The starting design is a 78-residue minibinder that lays two helices against a MerR HTH family regulatory protein from Arthrobacter. The structures are computed rather than measured, so read every effect on binding as a prediction.

Target: MQLKELSQASGVSAASIKFYLREDLLKPGSPGTANRAEYTQEHLDRLELIRLLRQVVGLGLDKIKTLAAAVDNPEVDMLNLLGLTQATVLGLPAEAVPDHRWTMELMSGGGWLDAPSPARNSLNELFGQMEEFGMAPDATVLSAYAAAVDQVAALDIGHVEEQSTRDQMVRTVAVGTFLYSKLLLRMLALAQTSRAMQRFPEGGPAGSAAADGGDRTTNATAGSPAVPGPREPDSRCRARR

Starting binder: MELTLDITGVSKEDKKKLLKAFEQMKSSAKKREELYEKNGDYERLEEYLKYYKSYINAIALMLGVSDNVKVTFKIKKA

Folding the sequences together gives this model.
């Protein structure tokens, strides 16, 4: 197909396509009839990848270039392509970080693969920070978190198609990581809010477990209780939940 | 086994990051070599080393220096 058709099929403007050609994000078209470049399904797939990374995930040009280069690099296998895509979307650092003892406990106890990844480095860094701030989770909390997250991870990975091209794999993982990490955190926050209302019922809606249609008028007090903070300093994880 | 990292032409700062990742590779690979060599499972050892080589190349891409990084390995059978 020619440039006009490529623009229409991809939903990417001709000006943007020409920019991606100049930036080497898109391979040049082959010589066609009448000295016009010919573009293929591979060009369409690459433009869709670039569009999703830019418009849905919100990645800057440098990170899009990193992922596109990884897709085209035969020295990066499919597993590391997945891990790199996840890391790029989540903003995880490239730097290797020595294993924290809590990471080692999780990997051993959770049955997780003993292999390097940006996610492992990031967790090592986070546990170092938590320890520095005196926010040490006990083994029971770590075990429960690992079990819960493992169930979510199994579902998420179960949706990745084994026969996907590398472009399709990165699209699926990037969009999935971006949206489902937000979904998980917001669901967790909602569950924590509900449990806090149950634990501290005075002045709040938790006075009726079956209060559909707003039947909570009996013995209601002024003002809702403040959302309880964690007993530990870190506000990212609600204590005891 | 023999593991090599060639980072000629990489900046001093990026060399430090790649060497840290390579040291982790060496440590983990020795642990896996002991496990799989004892059981004669050289195929699993090779799969593990291929994954690690790929991981180092992914880190090099994150650092923007992949053209200057080469990782190799060789397995010595008993």
């Amino acid at each position: 197909m020619q440039l006009k058709e490529l623009s229409q099929a991809s939903g990417v403007s001709a000006a943007s396509i020409k920019f991606y050609l100049r930036e080497d994000l898109l391979k040049p078209g082959s010589p066609g009839t009448a000295n016009r470049a010919e573009y293929t399904q591979e060009h369409l797939d690459r433009l869709e990848l670039i569009r999703l990374l830019r418009q849905v995930v919100g990645l800057g040009l440098d990170k899009i270039k990193t992922l596109a280069a990884a897709v085209d690099n035969p020295e990066v296998d499919m597993l590391n392509l997945l891990g790199l895509t996840q890391a790029t979307v989540l903003g995880l650092p490239a730097e290797a970080v020595p294993d924290h003892r809590w990471t080692m406990e999780l990997m051993s106890g959770g049955g997780w693969l003993d292999a390097p990844s940006p996610a492992r480095n990031s967790l090592n860094e986070l546990f170092g920070q938590m320890e520095e701030f005196g926010m040490a989770p006990d083994a029971t909390v770590l075990s429960a978190y690992a079990a819960a997250v493992d169930q979510v991870a199994a579902l998420d990975i179960g949706h990745v198609e084994e026969q996907s091209t590398r472009d399709q794999m990165v699209r699926t993982v990037a969009v999935g990581t971006f949206l489902y990490s937000k979904l998980l955190l917001r669901m967790l926050a909602l569950a924590q809010t509900s449990r806090a209302m149950q634990r501290f019922p005075e002045g709040g809606p938790a006075g009726s477990a079956a209060a559909d249609g707003g039947d909570r008028t009996t013995n209601a007090t002024a003002g809702s209780p403040a959302v309880p903070g964690p007993r530990e300093p870190d506000s990212r994880c609600r204590a005891r939940r | 086994m023999e593991l090599t990292l060639d980072i000629t032409g990489v900046s001093k700062e990026d060399k430090k990051k790649l060497l840290k990742a390579f040291e982790q590779m060496k440590s983990s690979a020795k642990k896996r070599e002991e496990l799989y060599e004892k059981n004669g499972d050289y195929e699993r050892l090779e799969e593990y080393l291929k994954y690690y080589k790929s991981y180092i190349n992914a880190i090099a891409l994150m650092l923007g220096v992949s053209d200057n990084v080469k990782v190799t390995f060789k397995i010595k059978k008993a």

The binder's first helix follows the target's loops, with Lys17 against Glu95, Gln24 hydrogen-bonded to the Val97 backbone, and Lys31 and Arg32 engaging Asp114. On its second helix, Tyr51, Tyr52 and Tyr55 gather around the target's Pro116, while Ser54 hydrogen-bonds to the target's Asp77 and Asn80. Further along, the binder's Ile59, Met62 and Leu63 cover the target's Ala94.

Q: What happens with aspartate in place of Ser54 and phenylalanine in place of Tyr55?

A: The pair is predicted to be very damaging, and the variant cannot be placed reliably on the target. Aspartate would bring a negative charge beside the target's Asp77, and phenylalanine lacks the hydroxyl that bonded to its Asn121. Either could be responsible.

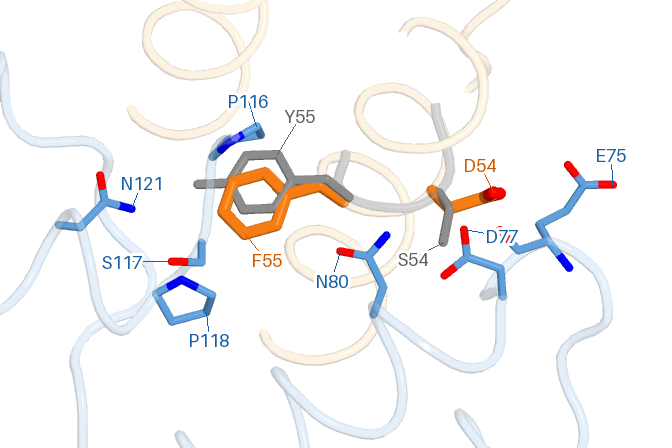
Asp54 and Phe55, overlaid on the earlier pose near target Asp77, Asn80 and Asn121, with old side chains gray, new ones orange and target residues blue. Each close-up shows one of several predicted models, with close polar atoms joined by dashes; the text goes by what most predictions agree on, which may be fewer bonds.

Q: How about glutamate in place of both Ala58 and Ile59?

A: These changes are expected to hurt badly, again leaving no trustworthy pose. Ala58 sat just off the target's Val76, Asn80 and Leu84, and Ile59 lay against its Ala94. This largely nonpolar surface probably offers little to compensate buried charges.

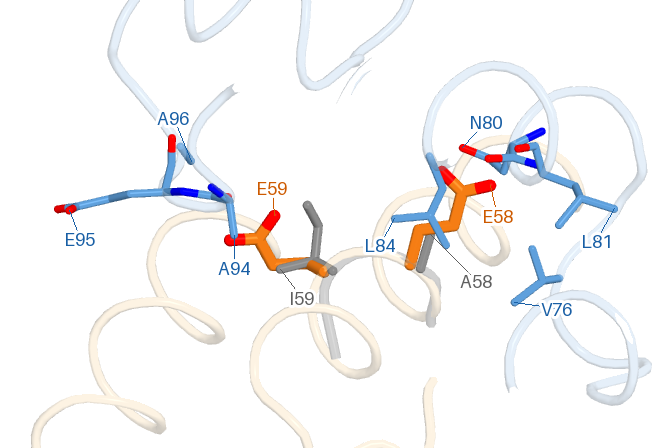
Glu58 and Glu59, overlaid on the earlier pose near target Leu84 and Ala94.

Q: What does tyrosine in place of Ser28 do, together with valine in place of Ala58?

A: This variant is expected to be a stronger binder and becomes the best design so far. Ser28 had no lasting contact, whereas tyrosine lies along the target's Asp114, Ala115 and Pro116 and hydrogen-bonds to its Arg120. Valine settles against the target's Asn80 and Leu84, which alanine only grazed. Both appear to fill unused space, and both are carried forward.

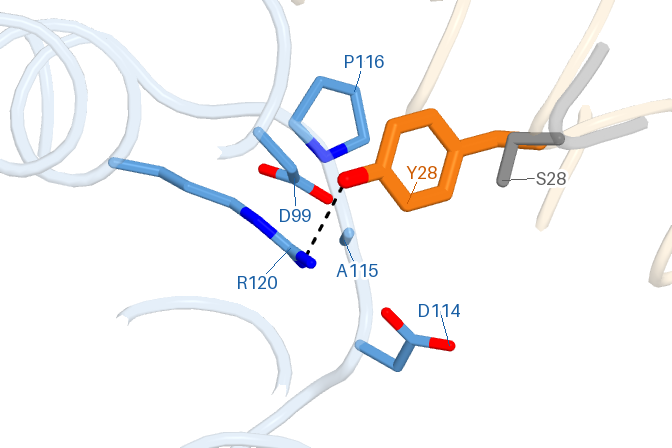
Tyr28 in place of serine, beside target Asp114, Pro116 and Arg120.

Q: Next, what about tryptophan in place of both Tyr28 and Leu63?

A: The changes are predicted to destabilize the complex severely. Trp28 covers the same target residues as tyrosine but loses the hydrogen bond to Arg120. Trp63 keeps the target's Ala94 and adds Glu95, while the binder's Met62 leaves the target's Pro118. The missing bond or the added bulk may be the cause.

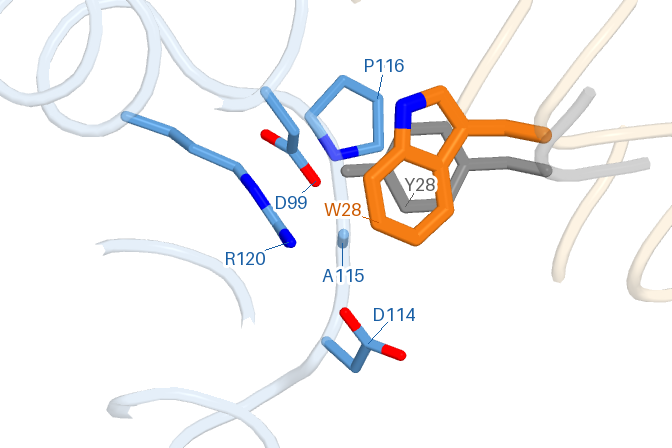
Trp28 in place of tyrosine, near target Asp99, Pro116 and Arg120.

Q: What follows from asparagine in place of Lys17 and leucine in place of Tyr52?

A: The pair is predicted to be advantageous, and both changes join the best design so far. Lys17 simply rested against the target's Glu95. Asparagine keeps that contact and hydrogen-bonds to the backbone of Ala94 and Ala96, as a short amide is well suited to do. Leucine retains tyrosine's contact with the target's Pro116, and the binder's Tyr48 gains a bond to the target's Asp114 backbone. The new bonds are a plausible source of the gain, though neither change is tested alone.

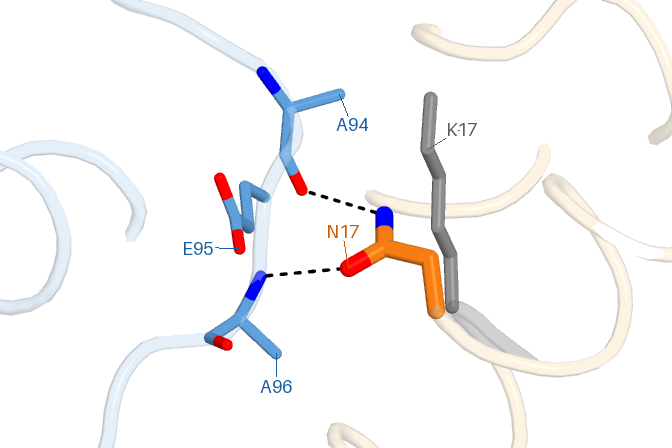
Asn17 in place of lysine, beside target Ala94, Glu95 and Ala96.

Q: How does histidine in place of Lys20 fare with isoleucine in place of Arg32?

A: A much weaker binder is expected. Histidine trades a salt bridge with the target's Glu95 for contact with Ala96, and isoleucine cannot make arginine's hydrogen bond to the target's Asp114 backbone. The binder's Asn17 also loses its bond to Ala94, so polar contacts suffer at both ends of the first helix.

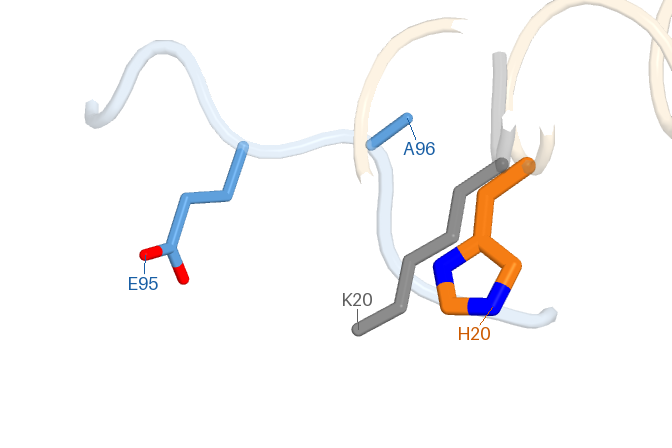
His20 in place of lysine, near target Glu95 and Ala96.

Q: And asparagine in place of Gln24, with glutamate in place of Tyr51?

A: Together they are expected to hurt greatly. Asparagine, one carbon shorter, loses glutamine's bonds to the target's Val97 backbone and Asn121. Glutamate gives up the ring's contacts with the target's Leu79 and Ala115 and approaches Asp77, where like charges probably repel. The binder's Asn17 loses its backbone bonds too.

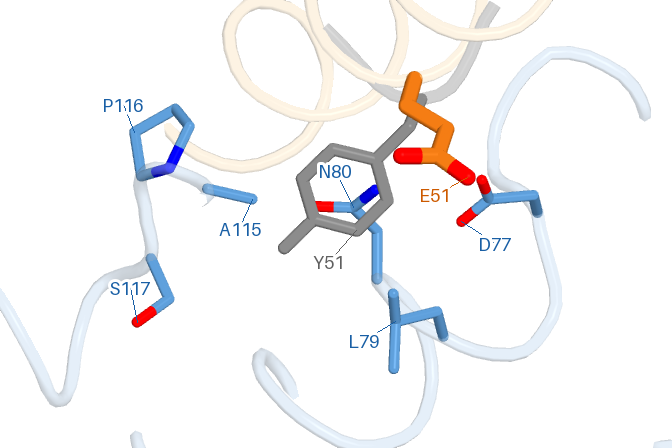
Glu51 in place of tyrosine, near target Asp77, Leu79 and Asn80.

Q: What of arginine in place of Lys20 and leucine in place of Tyr51?

A: These are predicted to be tolerated, with no real gain, so neither is kept. Arginine only brushes the target's Glu95, which suggests the salt bridge is dispensable. Leucine loses tyrosine's bond to the target's Pro116 but still touches Leu79, and its backbone still bonds to Asn80. A nonpolar side chain may be enough here.

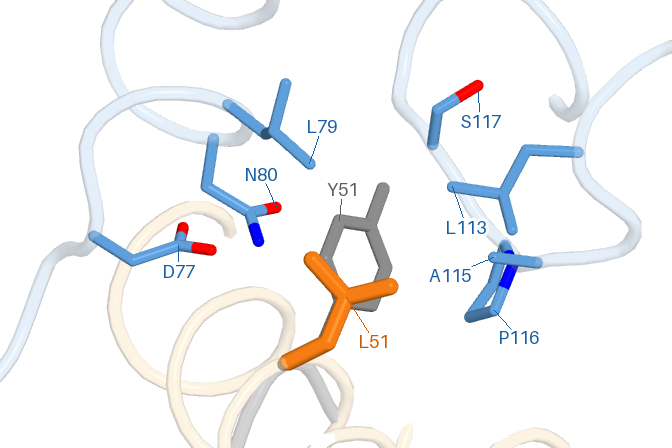
Leu51 in place of tyrosine, near target Leu79, Asn80 and Pro116.

Q: What comes of histidine in place of Lys53 and tryptophan in place of Met62?

A: Heavy damage to binding is predicted. Histidine touches the target's Glu75 without lysine's salt bridge. Tryptophan keeps methionine's contacts with the target's Leu84 and Ala94 but misses Pro118, and the binder's Asn17 comes off the neighboring loop. The rigid ring may be crowding a site that flexible methionine fits.

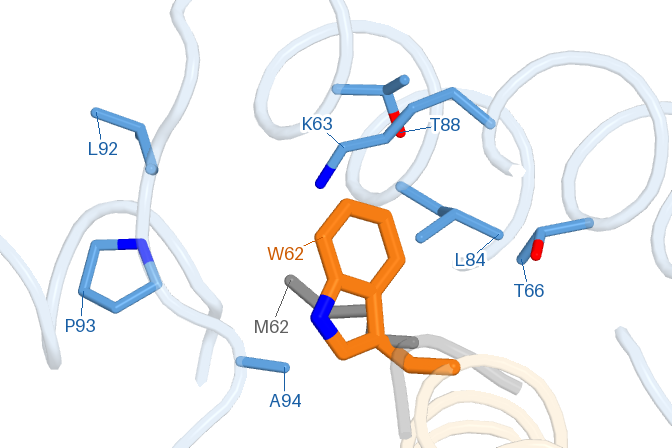
Trp62 in place of methionine, among target Leu84, Pro93 and Ala94.

Q: How does the design respond to alanine in place of Tyr28 and arginine in place of Leu52?

A: This variant is expected to be a far weaker binder. In the best design so far, Tyr28 bonds to the target's Asp99 as well as Arg120, and alanine holds none of its contacts. Arg52 still touches the target's Pro116, but the binder shifts, and its Lys31 and Arg32 release the target's Asp114. Losing the ring is a likely contributor.

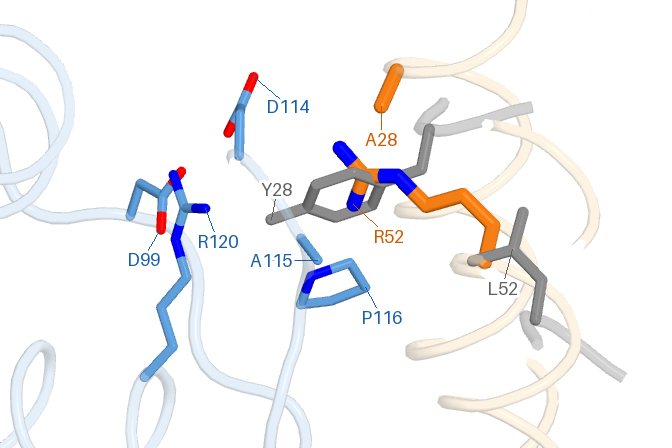
Ala28 and Arg52, near target Asp114, Pro116 and Arg120.

Q: What if the binder has arginine in place of Gln24 and leucine in place of Tyr28?

A: The combination is predicted to destabilize the complex sharply. Arginine preserves glutamine's bonds to the target's Val97 and Asn121, though not its contact with Ala96. Leucine touches only the target's Pro116 and cannot replace tyrosine's hydrogen bonds. The larger loss of contacts points to position 28, without proving it responsible.

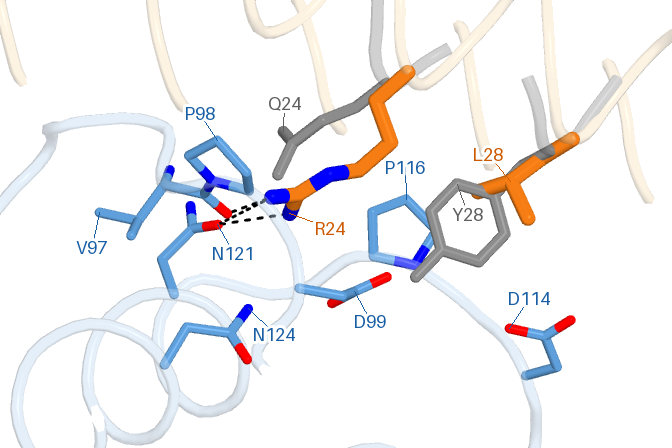
Arg24 and Leu28, near target Val97, Pro116 and Asn121.

Q: Where do glutamate in place of Gln24 and threonine in place of Ser54 lead?

A: They are expected to hurt, though not drastically. Glutamate lacks the amide hydrogens to donate to a backbone carbonyl, and it loses the bonds to the target's Val97 and Asn121. Threonine keeps a hydroxyl, yet leans on the target's Leu79 instead of bonding to Asp77 and Asn80. Its extra methyl group may disturb serine's close fit.

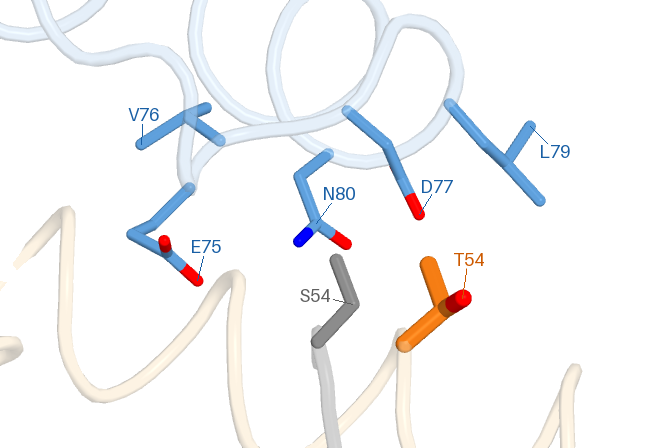
Thr54 in place of serine, near target Asp77, Leu79 and Asn80.

Q: What about lysine in place of Arg32 and leucine in place of Ile59?

A: Binding is expected to stay about the same, and the best design so far stands. Lysine drops the bond to the target's Asp114 backbone, while leucine rests on its Ala94, which isoleucine now only skims. The effects may cancel, or both may be small.

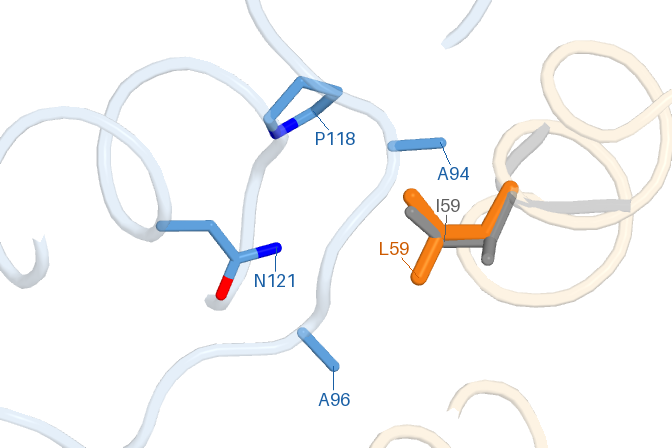
Leu59 in place of isoleucine, near target Ala94 and Pro118.

Q: What is the effect of glutamate in place of Lys20 and tryptophan in place of Tyr28?

A: The pair is predicted to be highly damaging. Glu20 lies against the target's Ala96 and Pro98, and its charge rules out a salt bridge with Glu95. Trp28 loses the bonds to the target's Asp99 and Arg120. Both variants with Trp28 fare poorly, which hints that tyrosine's hydroxyl matters.

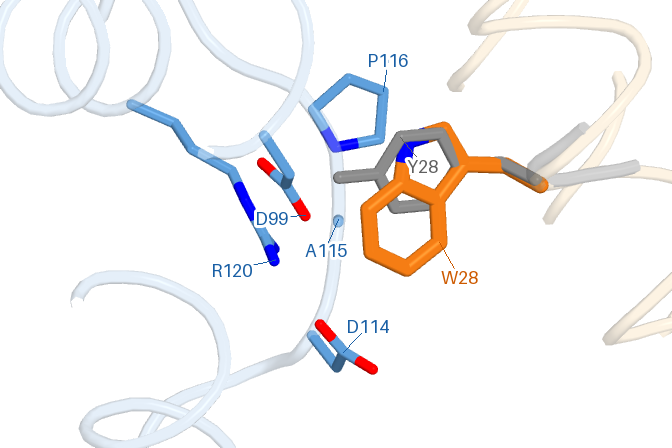
Trp28 in place of tyrosine, beside target Asp99, Ala115 and Arg120.

Q: How does asparagine in place of Gln24 combine with glutamine in place of Arg32?

A: Here a much weaker binder is predicted. Asparagine again falls short of bonding to the target's Val97 and Asn121, and Gln32 finds no stable partner. The binder's Asn17 also detaches from the target's Ala94 to Ala96. Since an earlier variant could spare the Arg32 bond, the shortening at position 24 is the likelier cause.

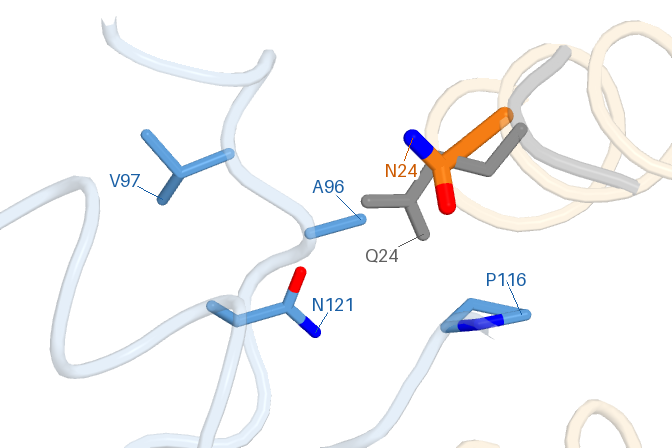
Asn24 in place of glutamine, near target Val97 and Asn121.

Q: What happens with asparagine in place of Lys31 and glutamate in place of Tyr48?

A: The changes are predicted to be tolerated but bring no benefit, and are not kept. Lysine's salt bridge to the target's Asp114 disappears, along with tyrosine's bond to that residue's backbone and its contact with Ala115. Small gains elsewhere may compensate, but the contacts do not fully explain the result.

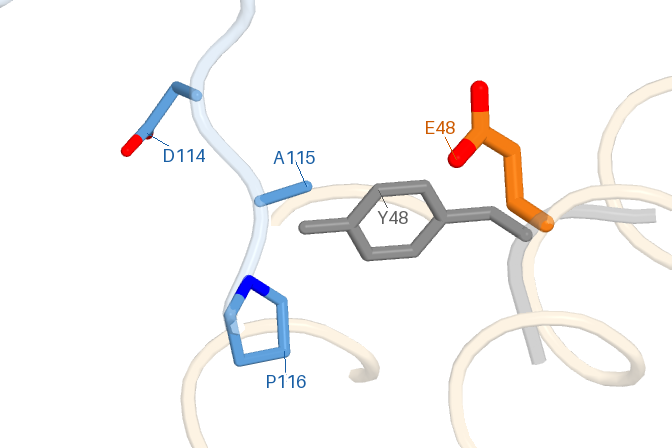
Glu48 in place of tyrosine, near target Asp114 and Ala115.

The best design overall carries Asn17, Tyr28, Leu52 and Val58. It is expected to be a far stronger binder than the starting design, and its interface is modeled with confidence.

Final binder: MELTLDITGVSKEDKKNLLKAFEQMKSYAKKREELYEKNGDYERLEEYLKYLKSYINVIALMLGVSDNVKVTFKIKKA

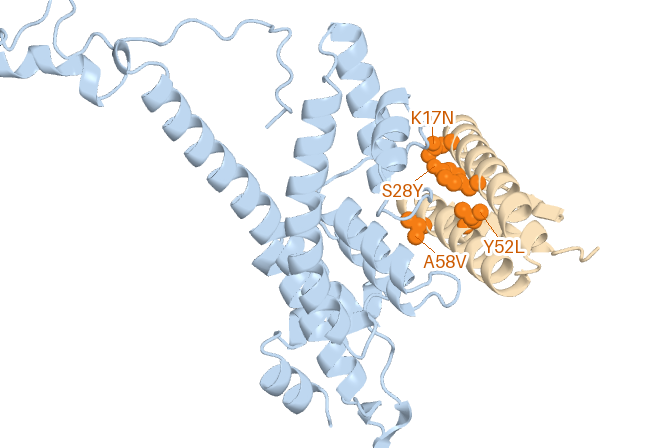
The final complex, with the target pale blue, the binder pale orange and the changed side chains as orange spheres.

Because the changes came in pairs, what this target wants is an inference. On the binder's first helix, the predictions favor hydrogen bonds made at the right reach: asparagine at 17 for the target's Ala94 and Ala96 backbone, glutamine at 24 for its Val97 and Asn121, and tyrosine at 28, lying along Pro116 and bonding to Asp99 and Arg120.

On the second helix, they favor serine at 54 beside the target's Asp77 and Asn80, tyrosine at 55 toward its Asn121, and moderately sized nonpolar side chains at 52, 58, 59 and 62, facing its Pro116, Leu84 and Ala94. Position 51 accepts tyrosine or leucine, and the individual polar contacts at 20, 31, 32 and 48 appear less essential.

The predictions disfavor acidic side chains near the target's Asp77 and Glu95 or against its nonpolar patch, tryptophan at binder positions 28, 62 and 63, and replacements that give up the hydrogen bonds of Gln24 or Tyr28.